Our target was a (2Fe-2S) ferredoxin domain-containing protein from Eubacteriales, or possibly one domain of it.

Target sequence: MRISVCVGSSCHLKGSYDVIEGFKKLIEEYGVEQEVGLEASFCLGHCAEGVTIKIDDEIVTGLKGDNVRKVFEERVLPEVRK

The site spanned a helical face, the neighbouring strands and loops, mixing exposed aromatic side chains with charged ones. The binder was an antibody Fv.

Starting design: VH: EVQLVESGGGLVQPGGSLRLSCAASGYTDIDDYAHWVRQAPGKGLEWVARVLPSTGSASYNQKFKGRFTLSVDNSKNTAYLQMNSLRAEDTAVYYCARDHLAWWGQGTLVTVSS VL: DIQMTQSPSSLSASVGDRVTITCRSSQSVEVSENIYQLHWYQQKPGKAPKLLIYTADLLVSGVPSRFSGSGSGTDFTLTISSLQPEDFATYFCSQSFTYPVTFGQGTKVEIK

The predicted pose of the binder on its target:
């Protein structure tokens, strides 16, 4: 399973870094380093609200540092623990 | 998803001028820095300058202060690097790059020789 | 300016080898907790650089998983776990923490 975080424009860069760090901590916390890969993608001109990610082929929008755990526990963990 | 095409390279004599272009395509309403990076033959990479297309705000490697100027034409989705007072040591391939230096064009060769 | 120093300048390796390249910054490139503005590029002759690793350890989407990055503080490593024929190239680190952006001198990886 791969989570690809879109590194947005320079004006949203801190938000992308907060999401990346949040996923790194959760991957370590749940011990799923062998099942989950974290990547960066670059999406020119995306100034949308929140951070956009891709979980395998599914687009998920509106991420912030404070909702990363919810997204991980709802969208990622069920798929890696099948 | 952005394609970047540099143009405007060529042979120029010392003291001459040249204007490079970086045309972006596949681009929507993105506002992020366009960068220029150069590489002399057989040498490493050297960052030249960047410009924010929305404001025209630019910053330069101090090495090139007063000789190189960036500008933008948003109607053409194009950034320009104006190079003046060219010297032999300015001979290089000039790349444009965007998205935190993630996407690079093919480069355009500038040769400064008598 | 932050100086970036790579080691080695060149190496010879065989397909299947594990390859390690190091990069040292002359000062910290940490922009936030455990996020380093340190990046790795691959360049083949006559081609533009290709970004492989963003912020020290984050693989760029579409880059093969045999590439990985690690490090903290001022010391960083690019690893290729099992070298492939298409991986023979020159590798550069860079920092974007302070301007001007600066690059390491490069590490040429050649066929043994």
């Amino acid at each position: 399973m791969r989570i690809s975080v879109c590194v947005g424009s320079s004006c949203h860069l801190k938000g992308s870094y907060d999401v990346i760090e949040g996923f790194k901590k959760l991957i370590e916390e749940y011990g799923v380093e062998q099942e989950v890969g974290l990547e960066a993608s670059f999406c020119l001109g995306h100034c949308a609200e929140g951070v956009t990610i891709k979980i395998d082929d599914e687009i998920v929008t509106g991420l912030k540092g404070d909702n990363v755990r919810k997204v991980f526990e709802e969208r990622v963990l069920p798929e890696v623990r099948k | 998803e952005v394609q970047l095409v540099e143009s405007g390279g060529g042979l120029v004599q010392p003291g001459g001028s040249l204007r490079l272009s970086c045309a972006a395509s596949g681009y929507t309403d993105i506002d992020d820095y366009a960068h220029w990076v150069r590489q002399a033959p057989g040498k490493g990479l050297e960052w030249v300058a960047r410009v924010l297309p929305s404001t025209g705000s630019a910053s330069y490697n101090q090495k090139f202060k007063g000789r190189f100027t960036l500008s933008v034409d948003n109607s053409k989705n194009t950034a320009y690097l104006q190079m003046n007072s060219l010297r032999a040591e300015d001979t290089a391939v000039y790349y444009c790059a965007r998205d935190h230096l993630a996407w690079w064009g093919q480069g355009t060769l500038v040769t400064v020789s008598s | 300016d932050i100086q970036m120093t790579q080691s080695p300048s060149s190496l010879s390796a065989s397909v299947g080898d594990r390859v390690t390249i190091t990069c040292r910054s002359s000062q910290s490139v940490e922009v936030s907790e455990n996020i380093y503005q340190l990046h790795w590029y691959q360049q083949k002759p006559g081609k533009a650089p290709k970004l492989l690793i963003y912020t020290a350890d984050l693989l760029v989407s579409g880059v093969p998983s045999r590439f990985s990055g690690s490090g903290s503080g001022t010391d960083f490593t690019l690893t290729i776990s099992s070298l492939q024929p298409e991986d023979f190239a020159t590798y550069f680190c860079s920092q974007s923490f302070t301007y001007p952006v600066t690059f390491g001198q490069g590490t040429k990886v050649e066929i043994k």

Binder residues carry H: or L: and are numbered sequentially along each chain; unprefixed residues are the target's. Nobody measured binding here: every structure and outcome came from computer prediction. Each step modified the incumbent, the best design up to then.

We began with H:W103S and L:D57S, which ranked worse. H:Trp103 in CDR-H3 had rested against Phe42 and Leu44, and serine made no lasting contact. In CDR-L2, the salt bridge from L:Asp57 to Lys24 became a hydrogen bond. Either loss could have mattered.

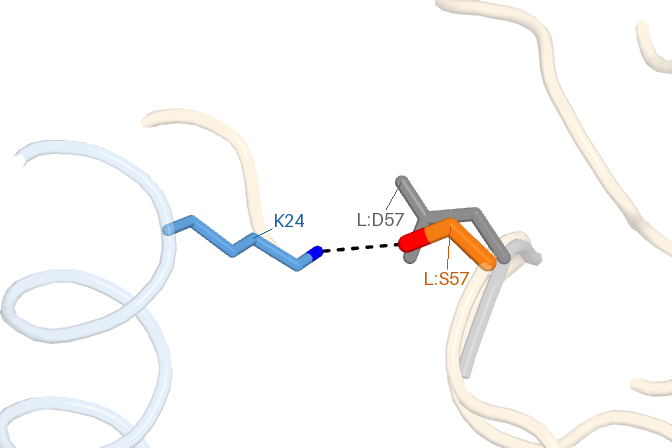
L:D57S beside Lys24, with the old side chain gray, the new one orange and target residues blue. Each close-up shows one of several predicted models, with close polar atoms joined by dashes; only those that persist from model to model count as bonds in the text.

H:D32E with H:D99N was predicted to bind more weakly. H:Asp32 in CDR-H1 had lain against Ser9, which the longer glutamate only grazed. H:Asn99 in CDR-H3 still touched Phe42 and added a hydrogen bond to its backbone, but that was not enough.

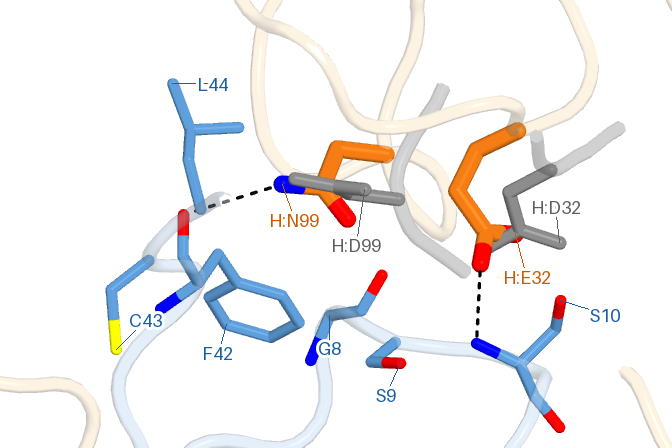
H:D99N and H:D32E near Ser9 and Phe42.

Next, H:A102V and L:L58I ranked worse. Valine kept alanine's contact with Phe42, while isoleucine kept Ile20, Leu38 and Ala40 and added Lys24 and Glu39. H:His100, however, lost Phe42. Perhaps the new branching close to the backbone disturbed the fit.

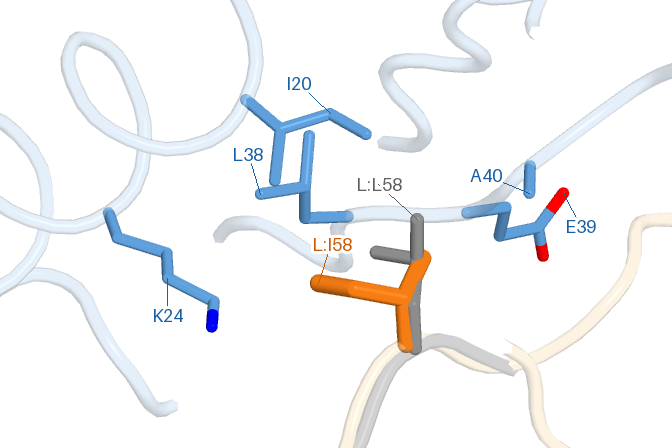
L:L58I among Ile20, Leu38 and Ala40.

The combination of H:D99Y, L:L58W and L:L59V ranked far worse. The antibody could no longer be placed reliably, so there were no new contacts to read. Large rings may have crowded Phe42 and the Ile20 patch, or valine may have upset the backbone pairing of L:Leu59 with Ala40.

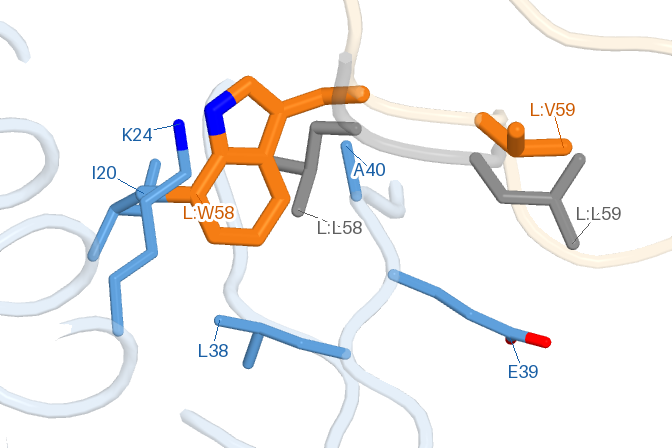
L:L58W and L:L59V with Ile20, Leu38 and Ala40.

H:Y33S and L:S32L also ranked far worse, leaving the binding position uncertain. H:Tyr33 had made no consistent target contact, and L:Ser32 had only brushed Tyr17, so the contacts did not explain this.

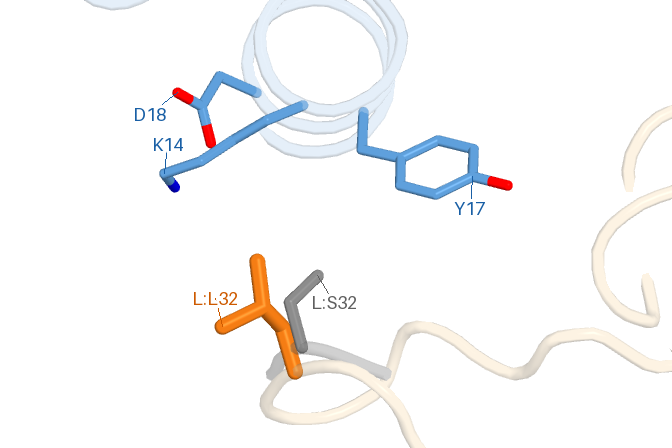
L:S32L near Tyr17 and Asp18, with the variant laid onto the earlier design's pose.

Then came L:E33P and L:N34S in CDR-L1, predicted to bind more tightly and adopted as the incumbent. L:Glu33 had sat close to Glu21, and proline probably relieved that repulsion. Where asparagine had hardly reached Lys24, L:Ser34 hydrogen-bonded to it through its backbone. Nearby, L:Ser32 and L:Ile35 both picked up Glu21.

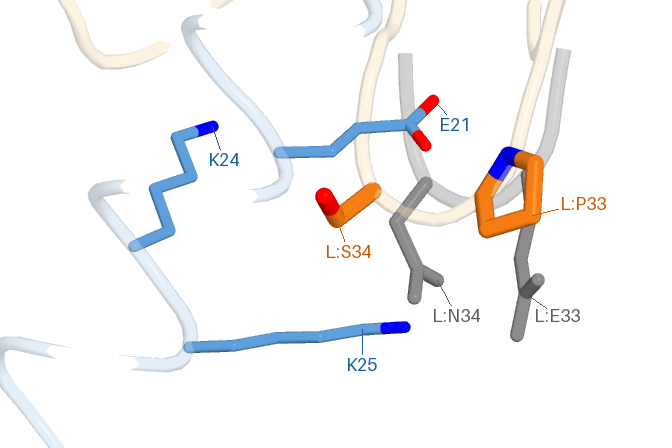
L:E33P and L:N34S beside Glu21 and Lys24.

H:H100R with L:S32R ranked better, and both were carried forward. L:Arg32 replaced serine's hydrogen bond to Glu21 with salt bridges to Asp18 and Glu21, and lay against Tyr17, a natural fit for a long, positive side chain. H:Arg100 kept histidine's contact with His12 but lost Ser9 and a hydrogen bond to the Val7 backbone. The contacts thus pointed to the light chain, though neither change was tried alone.

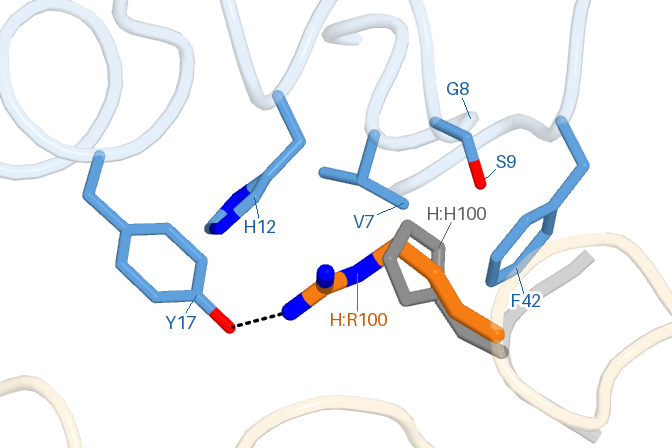
H:H100R among Val7, Ser9 and His12.

With the reversions L:R32S and L:S34N, predicted binding weakened. Both salt bridges and the backbone bond to Lys24 disappeared, and L:Val60 left Phe42. Since L:Pro33 and H:Arg100 remained, at least one of the reverted residues had apparently been contributing.

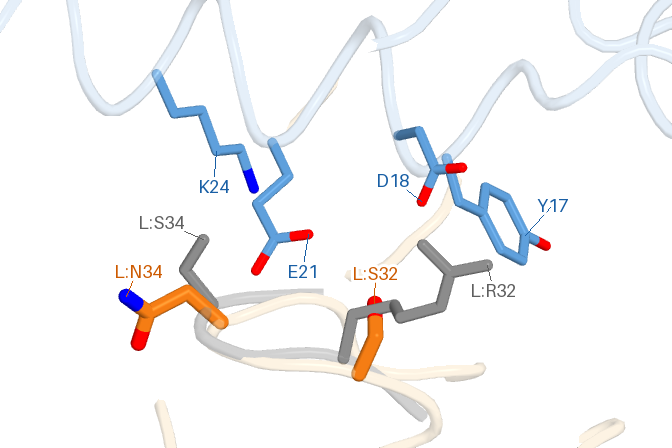
L:R32S and L:S34N facing Asp18, Glu21 and Lys24.

L:L59I and L:S61Y left the ranking about level, and the incumbent stayed. Both CDR-L2 positions kept their backbone hydrogen bonds to Ala40, which need no particular side chain. Isoleucine added a contact with Glu39 and tyrosine a hydrogen bond to Lys54, without evident benefit.

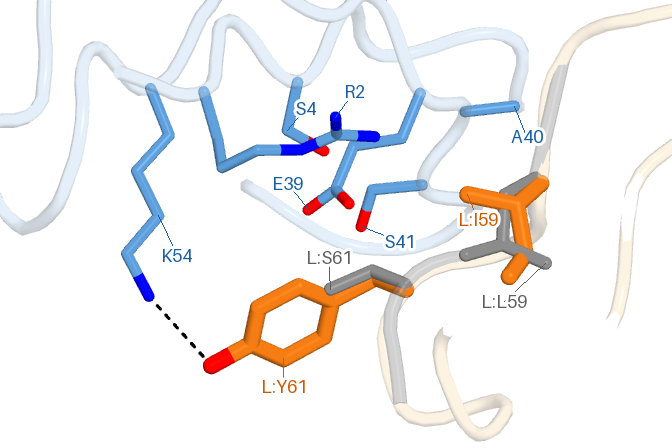
L:S61Y and L:L59I near Glu39, Ala40 and Lys54.

H:Y27N, H:R100K and L:Y54F ranked about the same and were not kept. Position H:27 was marginal before and after, and lysine touched His12 as arginine had. In the framework, L:Phe54 lost tyrosine's hydrogen bond to Tyr17 but packed against it, along with Val7, Ala40 and Phe42. The ring seemed to matter more than the hydroxyl.

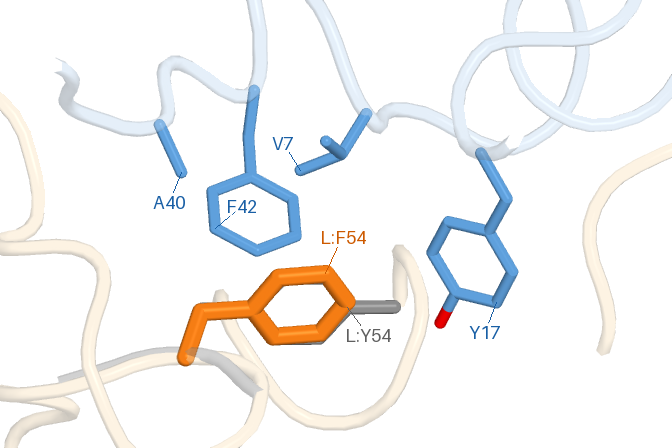
L:Y54F among Val7, Tyr17, Ala40 and Phe42.

H:D32Q and H:D99G were predicted to bind far more weakly. In the incumbent, both aspartates hydrogen-bonded to Ser9, H:Asp99 to its backbone. Glutamine merely touched Ser9, and glycine only grazed Phe42. L:Arg32 also lost its bridge to Glu21, suggesting a wider loosening.

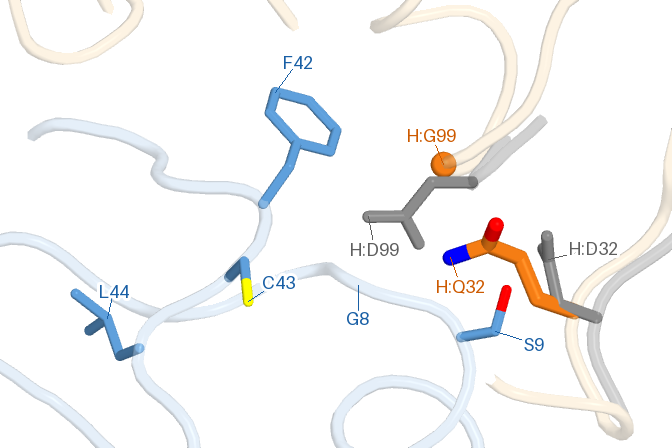
H:D99G and H:D32Q near Gly8, Ser9 and Phe42.

H:D99N, now with L:R32L and L:P33T, ranked worse. Asparagine bonded to the backbones of both Ser9 and Phe42, and threonine to Glu21. But leucine could not replace arginine's salt bridges, and H:Asp29 and H:Asp32 lost their hydrogen bonds to Ser10 and Ser9. Those losses plausibly outweighed the gains.

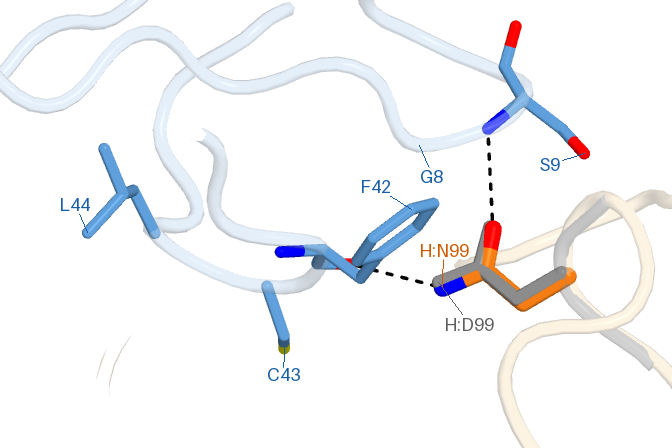
H:D99N between Ser9 and Phe42.

For H:D29E, H:D99E and L:I35S, the prediction was weaker binding. H:Glu99 added a hydrogen bond to Ser9, but H:Glu29 lost Ser10 and H:Asp32 let go of Ser9. The small L:Ser35 gave up isoleucine's packing on Tyr17, Ile20 and Glu21, probably exposing that patch.

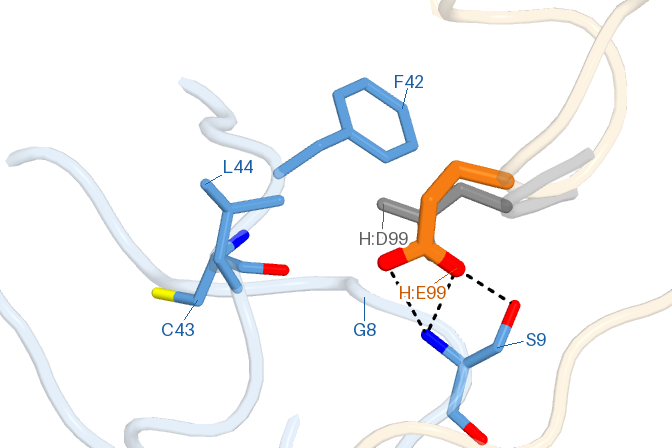
H:D99E beside Gly8 and Ser9.

H:D99M, L:R32D and L:S34E ranked far worse. Methionine touched Gly8 but dropped the bond to the Ser9 backbone, and CDR-H1 lost its bonds to Ser9 and Ser10. L:Asp32 found a salt bridge with Lys14, yet set a negative charge beside Asp18, where arginine had been complementary. L:Glu34 scarcely reached Lys24.

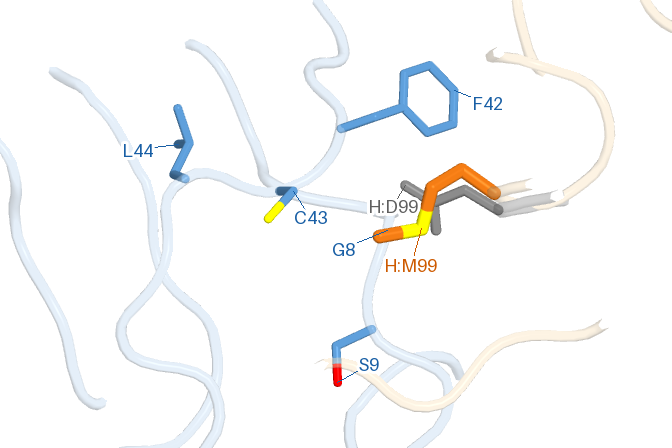
H:D99M beside Gly8 and Ser9.

H:S54G, H:D99N and L:Q37E were predicted to bind more tightly and became the incumbent. Position H:54 in CDR-H2 had no regular target contact either way, and L:Glu37 bonded to and packed on Tyr17 as glutamine had. H:Asn99 again linked the Ser9 and Phe42 backbones; unlike aspartate, an amide can donate hydrogen bonds as well as accept them. H:Asp31 also gained Leu13, and H:Arg100 gained Gly8. Asparagine's earlier setbacks may therefore have come from its companion changes, though its own effect was never isolated.

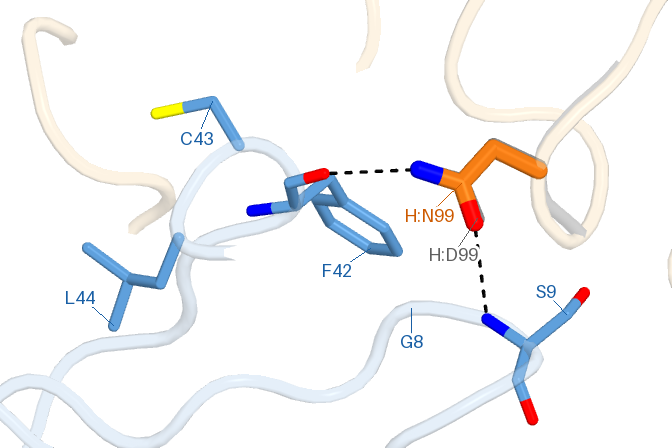
H:D99N with Gly8, Ser9 and Phe42.

That design was the best overall, ranking far better than the start, with a confidently modelled interface. It carried H:S54G, H:D99N, H:H100R, L:S32R, L:E33P, L:N34S and L:Q37E.

Final design: VH: EVQLVESGGGLVQPGGSLRLSCAASGYTDIDDYAHWVRQAPGKGLEWVARVLPGTGSASYNQKFKGRFTLSVDNSKNTAYLQMNSLRAEDTAVYYCARNRLAWWGQGTLVTVSS VL: DIQMTQSPSSLSASVGDRVTITCRSSQSVEVRPSIYELHWYQQKPGKAPKLLIYTADLLVSGVPSRFSGSGSGTDFTLTISSLQPEDFATYFCSQSFTYPVTFGQGTKVEIK

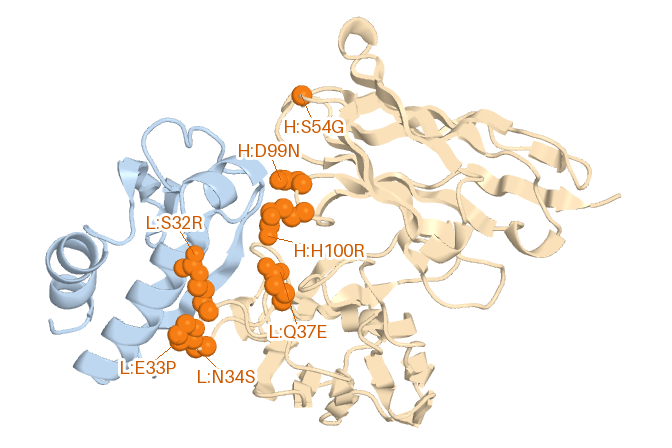
The whole final complex, with the target pale blue, the binder pale orange and side chains that differ from the start as orange spheres.

So what did this target want? Allowing that changes always came in groups, the predictions favored nonpolar cover for Phe42 and Tyr17: tryptophan at H:103, alanine at H:102, an aromatic ring at L:54 and isoleucine at L:35. Alongside, L:Leu58 covered Ile20 and Leu38, while L:59 and L:61 paired with the Ala40 backbone and tolerated other side chains.

They also favored matching the helix's charges, with arginine at L:32 toward Asp18 and Glu21, uncharged proline at L:33, and L:Ser34 and L:Asp57 toward Lys24. Around Ser9 and Ser10 they favored short polar residues: aspartates at H:29 and H:32, and asparagine or aspartate at H:99. Either arginine or lysine appeared acceptable at H:100.

The choices to avoid, by these predictions, were acids at L:32 or L:33, shrinking H:Trp103 or L:Ile35, lengthening the aspartates at H:29 and H:32, tryptophan at L:58, and glycine or bulky residues at H:99.